Changing an antibody Fv against a Streptomyces anti-sigma factor antagonist

The target, an anti-sigma factor antagonist from Streptomyces (residues unprefixed): MHPEFHIRHHDERDWTVIEIRGEVDVHTVPRIREDLGKKIQAGRHRLIVDLTDTTFMDSTGLGLLVSVHKRIRARAGALRLVIVNPDIRQIFTITSLDQIFPIYGSTQAALA

The starting Fv (heavy chain H: and light chain L:, each numbered sequentially): VH: QITLKESGPTLVKPTQTLTLTCTFSGFSLSSSFGDDSWIRQPPGKALEWLASIFGGEFNSYNPSLKSRLTVTKDTSKNQVVLTMTNMDPVDTATYYCARLLQSSRMYWGQGTLVTVSS VL: DIQMTQSPSSLSTSVGDRVTITCRASQDRNYRLAWYQQKPGKAPKLLIYDYNKLASGVASRFSGSGSGTDFTFTISSLQPEDVATYFCQQYDSVPFTFGQGTKLEIK

Predicted complex (target, then binder):
Amino acid sequence: MHPEFHIRHHDERDWTVIEIRGEVDVHTVPRIREDLGKKIQAGRHRLIVDLTDTTFMDSTGLGLLVSVHKRIRARAGALRLVIVNPDIRQIFTITSLDQIFPIYGSTQAALA
Amino acid sequence: QITLKESGPTLVKPTQTLTLTCTFSGFSLSSSFGDDSWIRQPPGKALEWLASIFGGEFNSYNPSLKSRLTVTKDTSKNQVVLTMTNMDPVDTATYYCARLLQSSRMYWGQGTLVTVSS
Amino acid sequence: DIQMTQSPSSLSTSVGDRVTITCRASQDRNYRLAWYQQKPGKAPKLLIYDYNKLASGVASRFSGSGSGTDFTFTISSLQPEDVATYFCQQYDSVPFTFGQGTKLEIK
């Protein structure tokens, strides 16, 4: 367990905003997958995953986001990311996933 | 302490395929994260980024060389492998592997000179 | 592709002097920029990342600055061990590209 790890969520307009604090890795991904899966099952297909307070991400975390993107696209939804930390942003650049995911510098920008 | 070492042939003939291996010591790739890259430097010239791999499935390549490059990761051998097809004398360079951990930590191998000549 | 143009190509100066090297990106503002030191026969060593942040274990006489497309690397007081070639690199977009380098020598 990661005492600094938190998932919080709220609705803004027709978006569900999921805030993830701490590390996104093999140890935390199962809990994140469960939480996002519940939102998708409940019909929430417009998701903003806010990684502003995410301090670390490995390839397990990337794989989760790709999987969620596919599920949401199959339901005519949208997945947007908020990434402020340049090191987290770089992971998407080096993997070219910044060409797949819309990435914003703030939740306000992601909502527009 | 983390170390990287490049290995492979030092002399390759034109049209042949080059295979270079980066072997990691001091940690396990199966328990690690980070961006593993191949970068080359022709004698007296600028560094050129070739390819990167993140997490075994997330590859990226320099677009100008993409058709000739493959990067793979073998976690059981603690290795990252670069394959470059159709070698030409202009590909003569020192080839480096490097690992970027988040923020300010970067590790480089010592480099290996590959000469492409008849 | 984003091209990185460095100047000067070489520089010869004295121990204790302030050294300034510039790097220009061919496209709009790019703050994902690094500076490397490379000594003959050795791999590059990262000095500055994100244009102005000092890498771990790097001496404080090294610094970076810049805005828009123009970036500057500074050694506040040149030391004998700083003889090397220095490169900038952008890592904002693929392919990541490097400047041609600046050879720094002591007079």

All structures and binding outcomes here are computed predictions, not laboratory measurements.

1. Q: H:F33 lies against target F56 and D58, and H:S52 against I94. Is predicted binding increased, decreased or unchanged by H:F33Y with H:S52W?

A: Decreased. No reliable pose emerges. Tryptophan may crowd I94, but the two changes cannot be judged separately.

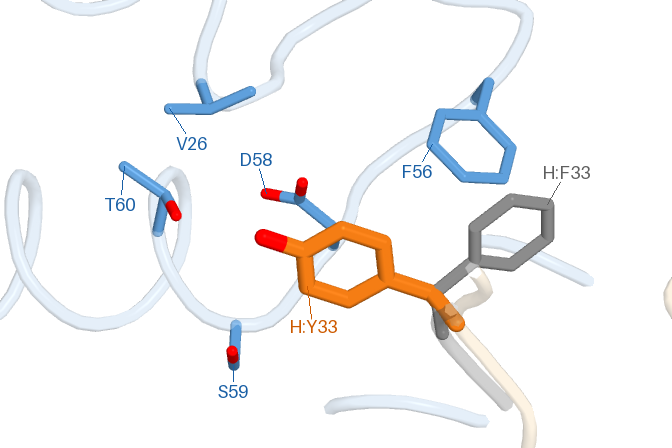
H:F33Y near target F56, D58 and S59, with the old side chain gray, the new one orange and target residues blue. The close-ups each come from a single predicted structure, whose polar contacts are dashed; the text counts only contacts that most of the models share.

2. Q: H:S103, in CDR-H3, grazes target D87. How would you characterise the outcome of H:S103F?

A: Impaired binding is predicted, with no dependable placement. A large aromatic ring probably suits this charged neighbourhood less than a small polar group.

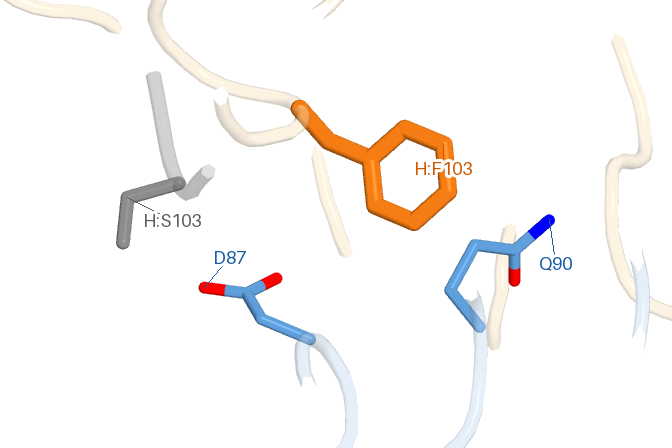
H:S103F beside target D87 and Q90.

3. Q: H:F54, in CDR-H2, nestles among target D58, S59, L62, I91 and T95. Does H:F54T do anything to binding?

A: Yes, it weakens predicted binding. The new contacts are uncertain, but threonine is probably too short to cover this partly hydrophobic patch.

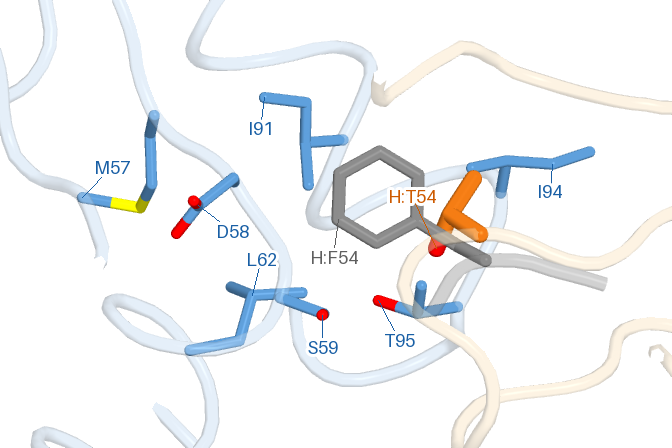
H:F54T among target S59, L62, I91 and T95.

4. Q: H:G55, in CDR-H2, lightly brushes target S59. Does H:G55N favour or disfavour binding?

A: It disfavours predicted binding and leaves the pose unresolved. The loop may need glycine's small size or backbone freedom.

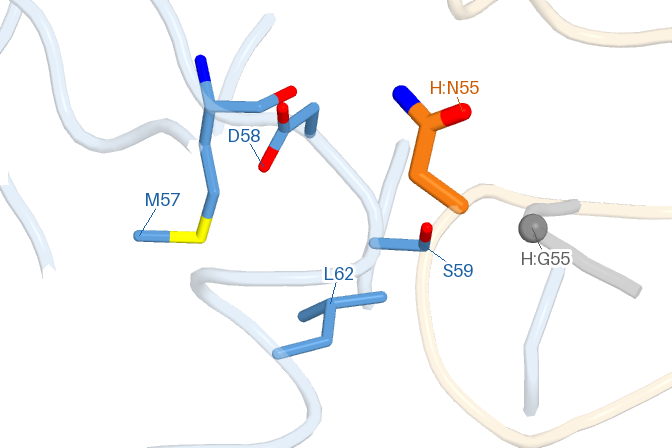
H:G55N near target D58 and S59.

5. Q: H:F33, in CDR-H1, rests on target F56 and D58. Would you expect H:F33Q to loosen the binder's hold?

A: No, the modelled hold tightens, and the change enters the working design. Glutamine keeps the D58 contact and hydrogen-bonds to the backbone and side chain of S59. Its amide plausibly suits this polar edge better than a ring.

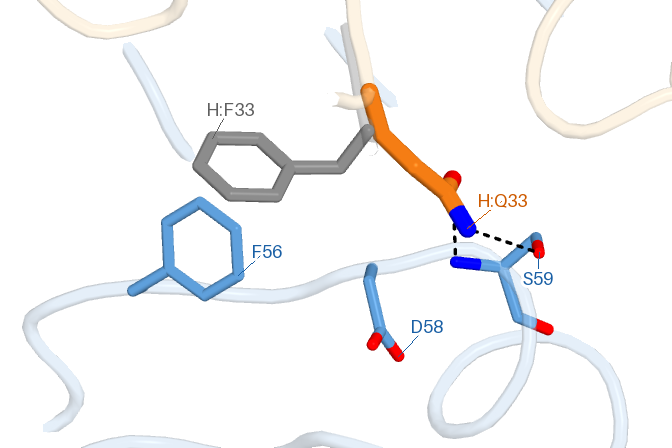
H:F33Q with target F56, D58 and S59.

6. Q: H:F54 now touches target I94 as well as D58, S59, L62, I91 and T95. What does H:F54M do to binding?

A: It greatly weakens predicted binding, and no convincing pose remains. Alongside the threonine result, this suggests that the flat ring matters beyond hydrophobicity alone.

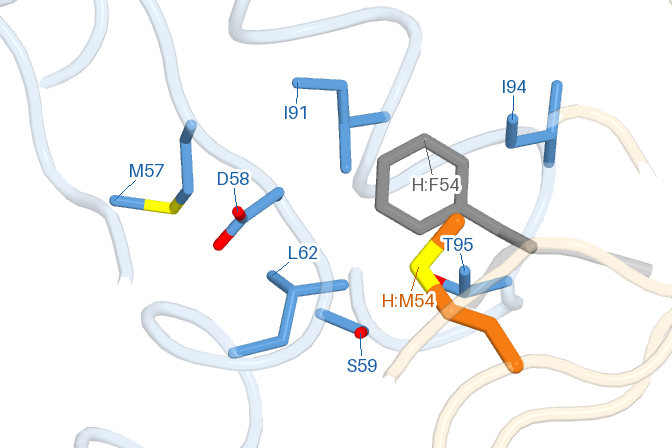
H:F54M among target L62, I91, I94 and T95.

7. Q: H:Q102, in CDR-H3, touches target F56 and I91 and hydrogen-bonds to the M57 backbone. L:Y51, in CDR-L2, has no lasting target contact. How would you classify the effect of H:Q102I with L:Y51A?

A: Predicted binding is sharply decreased, with no trustworthy pose. Isoleucine cannot make that hydrogen bond, and alanine might remove support within the antibody, but neither change is isolated.

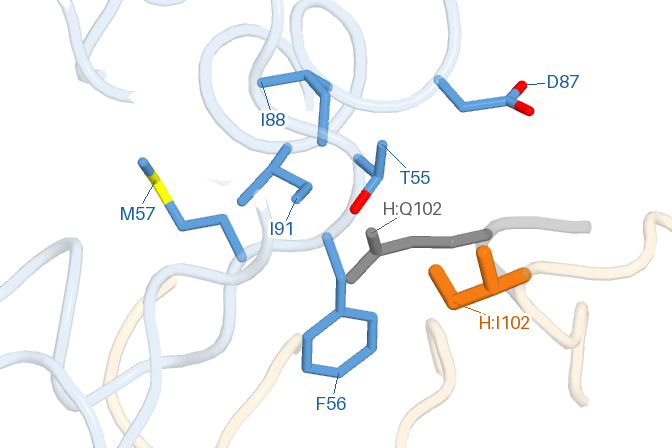
H:Q102I near target F56, M57 and I91.

8. Q: H:D35, in CDR-H1, sits against target I94. Characterise the binding outcome of H:D35L.

A: Improved binding is predicted, and the change is kept. Leucine also meets I94, probably helping by replacing a charge beside a nonpolar side chain. Nearby, H:S32 gains contact with D58 and a backbone hydrogen bond to S59, H:Q33 trades its S59 bonds for contact with F56, and H:F54 loses T95.

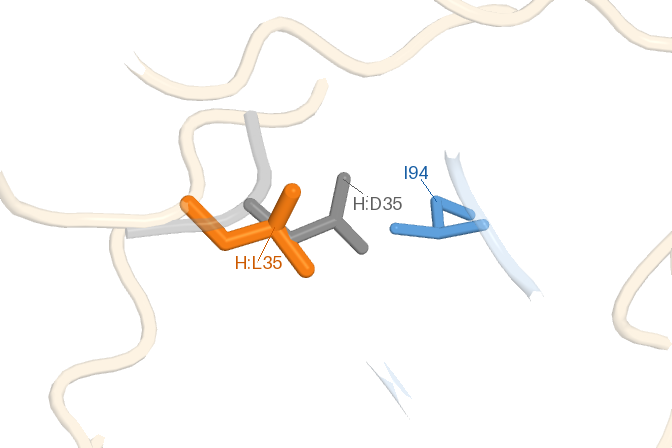
H:D35L beside target I94.

9. Q: L:R32, in CDR-L1, leans on target P86 and hydrogen-bonds to its backbone. Does L:R32L affect binding at all?

A: Yes, it weakens predicted binding severely, and the pose becomes uncertain. Leucine can supply neither that bond nor the salt bridge to D87 seen in the starting design, which may explain the loss.

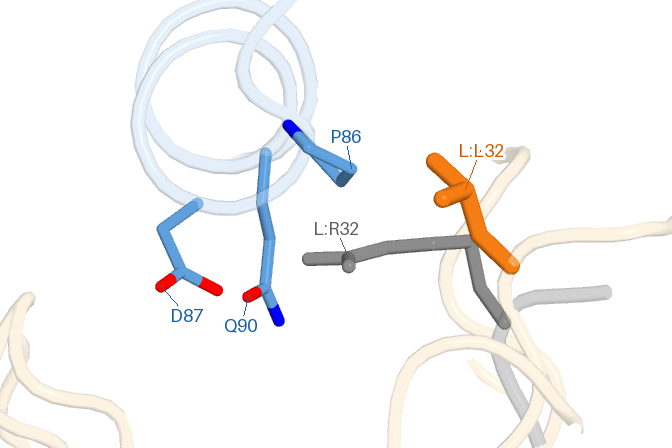
L:R32L with target P86, D87 and Q90.

10. Q: H:Q102 now contacts target F56 and D87 and still bonds to the M57 backbone. Comment on whether H:Q102W favours or disfavours binding.

A: It is predicted to do neither, and glutamine stays. Tryptophan lies against D87, I88 and I91, while H:S32 loses its D58 and S59 contacts. New packing may roughly offset the lost hydrogen bonds.

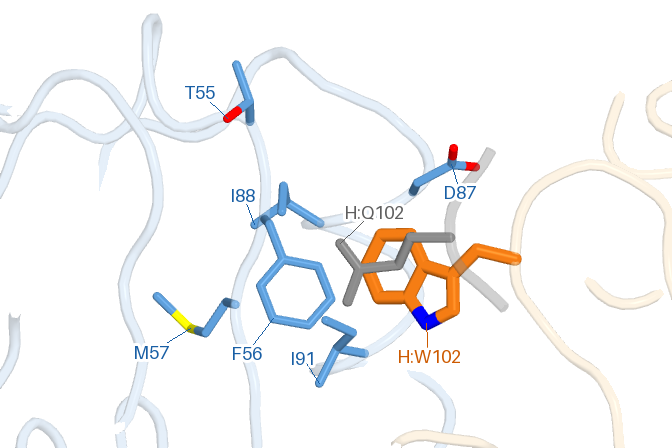
H:Q102W among target F56, D87, I88 and I91.

11. Q: H:G55 still only skims target S59. Would you expect H:G55Q to loosen the hold?

A: Yes, the computed hold loosens greatly, with no settled pose. As with asparagine, the loop may have trouble accommodating a side chain here.

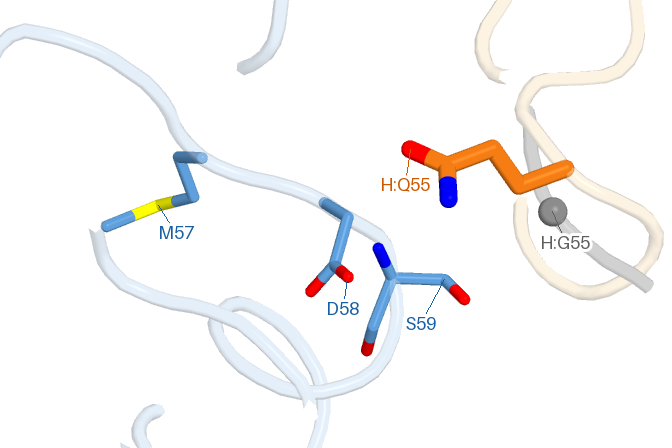
H:G55Q near target M57, D58 and S59.

12. Q: H:F58, in CDR-H2, covers target S59, L62, G63, T95 and L97. What does H:F58L do to binding?

A: Nothing notable; predicted binding holds steady, and phenylalanine stays. Leucine retains only L62, and the pose shifts. H:Q33 gains D58 and a bond to the M57 backbone, and H:F54 gains I94. These may compensate, although H:S32 loses D58 and S59, and H:W49 loses I94.

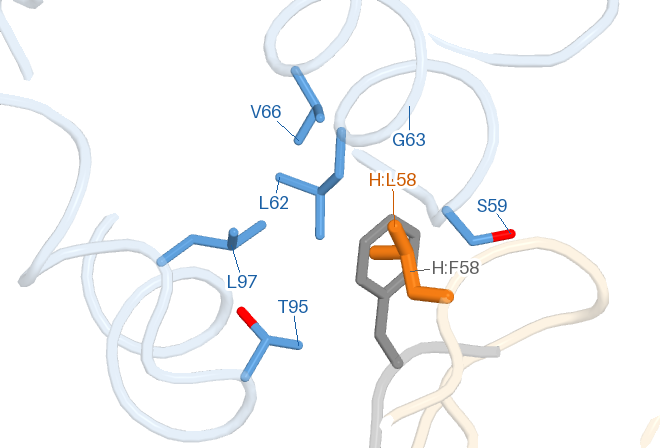
H:F58L near target L62, G63, T95 and L97.

13. Q: L:V94, in CDR-L3, just reaches target T93 and I94. Classify the effect of L:V94L as increased, decreased or unchanged binding.

A: Predicted binding is increased, and the change joins the working design. Leucine settles against I94 and its backbone hydrogen-bonds to that of T93, so the extra reach may seat the loop better. H:Q33 recovers its S59 bonds but leaves F56, H:F54 regains T95, and H:S32 loses D58 and S59.

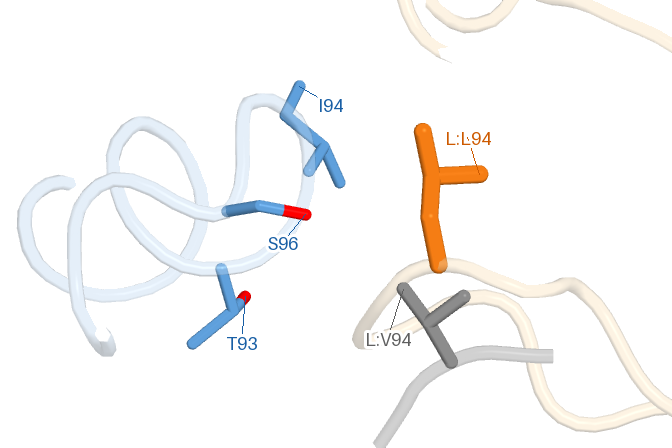
L:V94L beside target T93, I94 and S96.

14. Q: In CDR-H2, H:E57 makes glancing contact with target S59, as H:S60 does with T95 and S96. Characterise the outcome of H:E57A with H:S60M.

A: Impaired binding is predicted, so neither is kept. Alanine still grazes S59, and methionine meets T95. In a shifted pose, H:Q33 exchanges its S59 bonds for F56 contact and an M57 backbone bond, H:F54 gains I94, and H:Q102 loses F56. The rearrangement may be the cost, though either change could cause it.

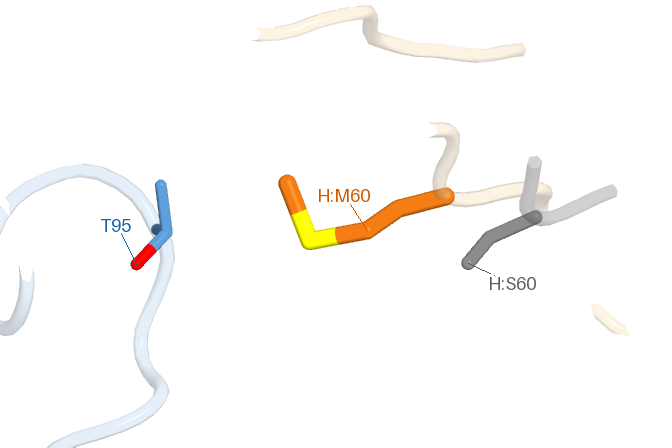
H:S60M beside target T95.

15. Q: H:G56, in CDR-H2, has no consistent target contact, while H:Q102 touches target F56 and I91 and bonds to the M57 backbone. Does H:G56E with H:Q102I do anything to binding?

A: Yes, the pair strengthens predicted binding, and both are kept. Isoleucine rests on D87 and I91, while glutamate finds no steady partner, so contacts do not clearly explain the gain. H:Q102I also appears in step 7, suggesting that its companion change or the surrounding design matters.

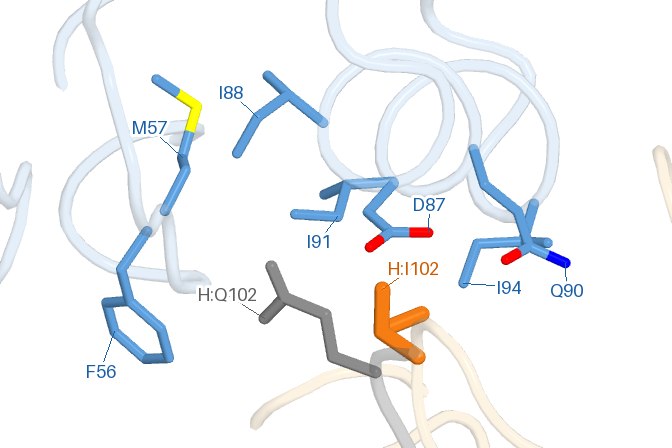
H:Q102I among target F56, M57, D87 and I91.

16. Q: L:Y31, in CDR-L1, lies against target P86. Does L:Y31M favour or disfavour binding?

A: Neither, by prediction, and tyrosine stays. Methionine makes no persistent target contact, so this particular contact with P86 probably contributes little.

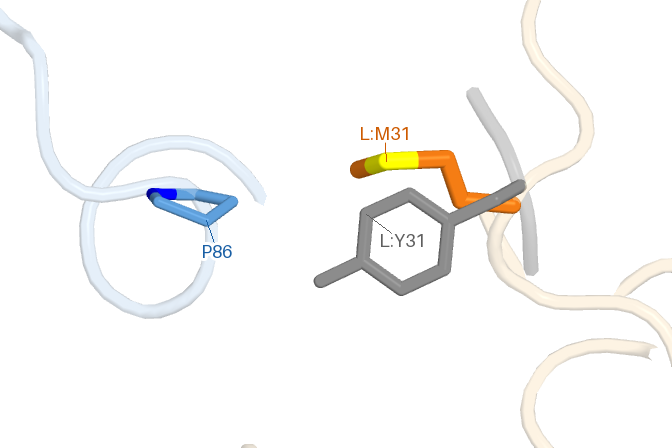
L:Y31M beside target P86.

The best design carries H:F33Q, H:D35L, H:G56E, H:Q102I and L:V94L. Its interface is confidently modelled, and it is predicted to bind far better than the start: VH: QITLKESGPTLVKPTQTLTLTCTFSGFSLSSSQGLDSWIRQPPGKALEWLASIFGEEFNSYNPSLKSRLTVTKDTSKNQVVLTMTNMDPVDTATYYCARLLISSRMYWGQGTLVTVSS VL: DIQMTQSPSSLSTSVGDRVTITCRASQDRNYRLAWYQQKPGKAPKLLIYDYNKLASGVASRFSGSGSGTDFTFTISSLQPEDVATYFCQQYDSLPFTFGQGTKLEIK

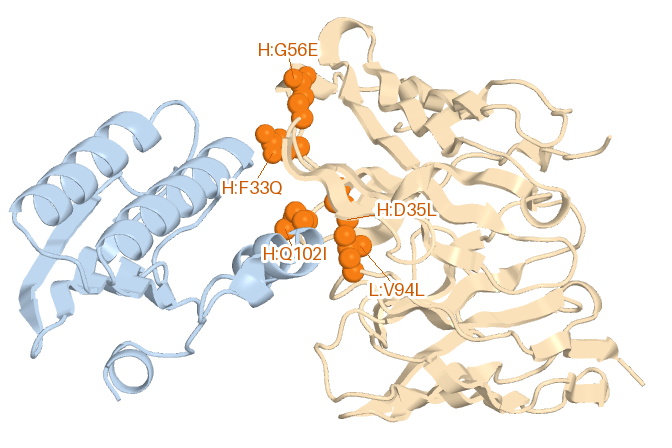
The final complex, with the target pale blue, the binder pale orange and side chains that differ from the start as orange spheres.

The predictions favour nonpolar side chains against the target's helices: leucines at H:35 and L:94 around I94, and phenylalanine at H:54 over L62 and I91. At the polar edges, they favour glutamine at H:33 beside D58 and arginine at L:32, which forms a salt bridge with D87 in the final model. Isoleucine at H:102 is favoured as part of a pair with glutamate at H:56. H:58 tolerates leucine, and L:31 methionine.

They argue against replacing H:F54 or L:R32, adding a side chain at H:G55, or putting a bulky ring at H:S103. The pairs H:F33Y with H:S52W, H:Q102I with L:Y51A, and H:E57A with H:S60M are also disfavoured, though no single member can be blamed.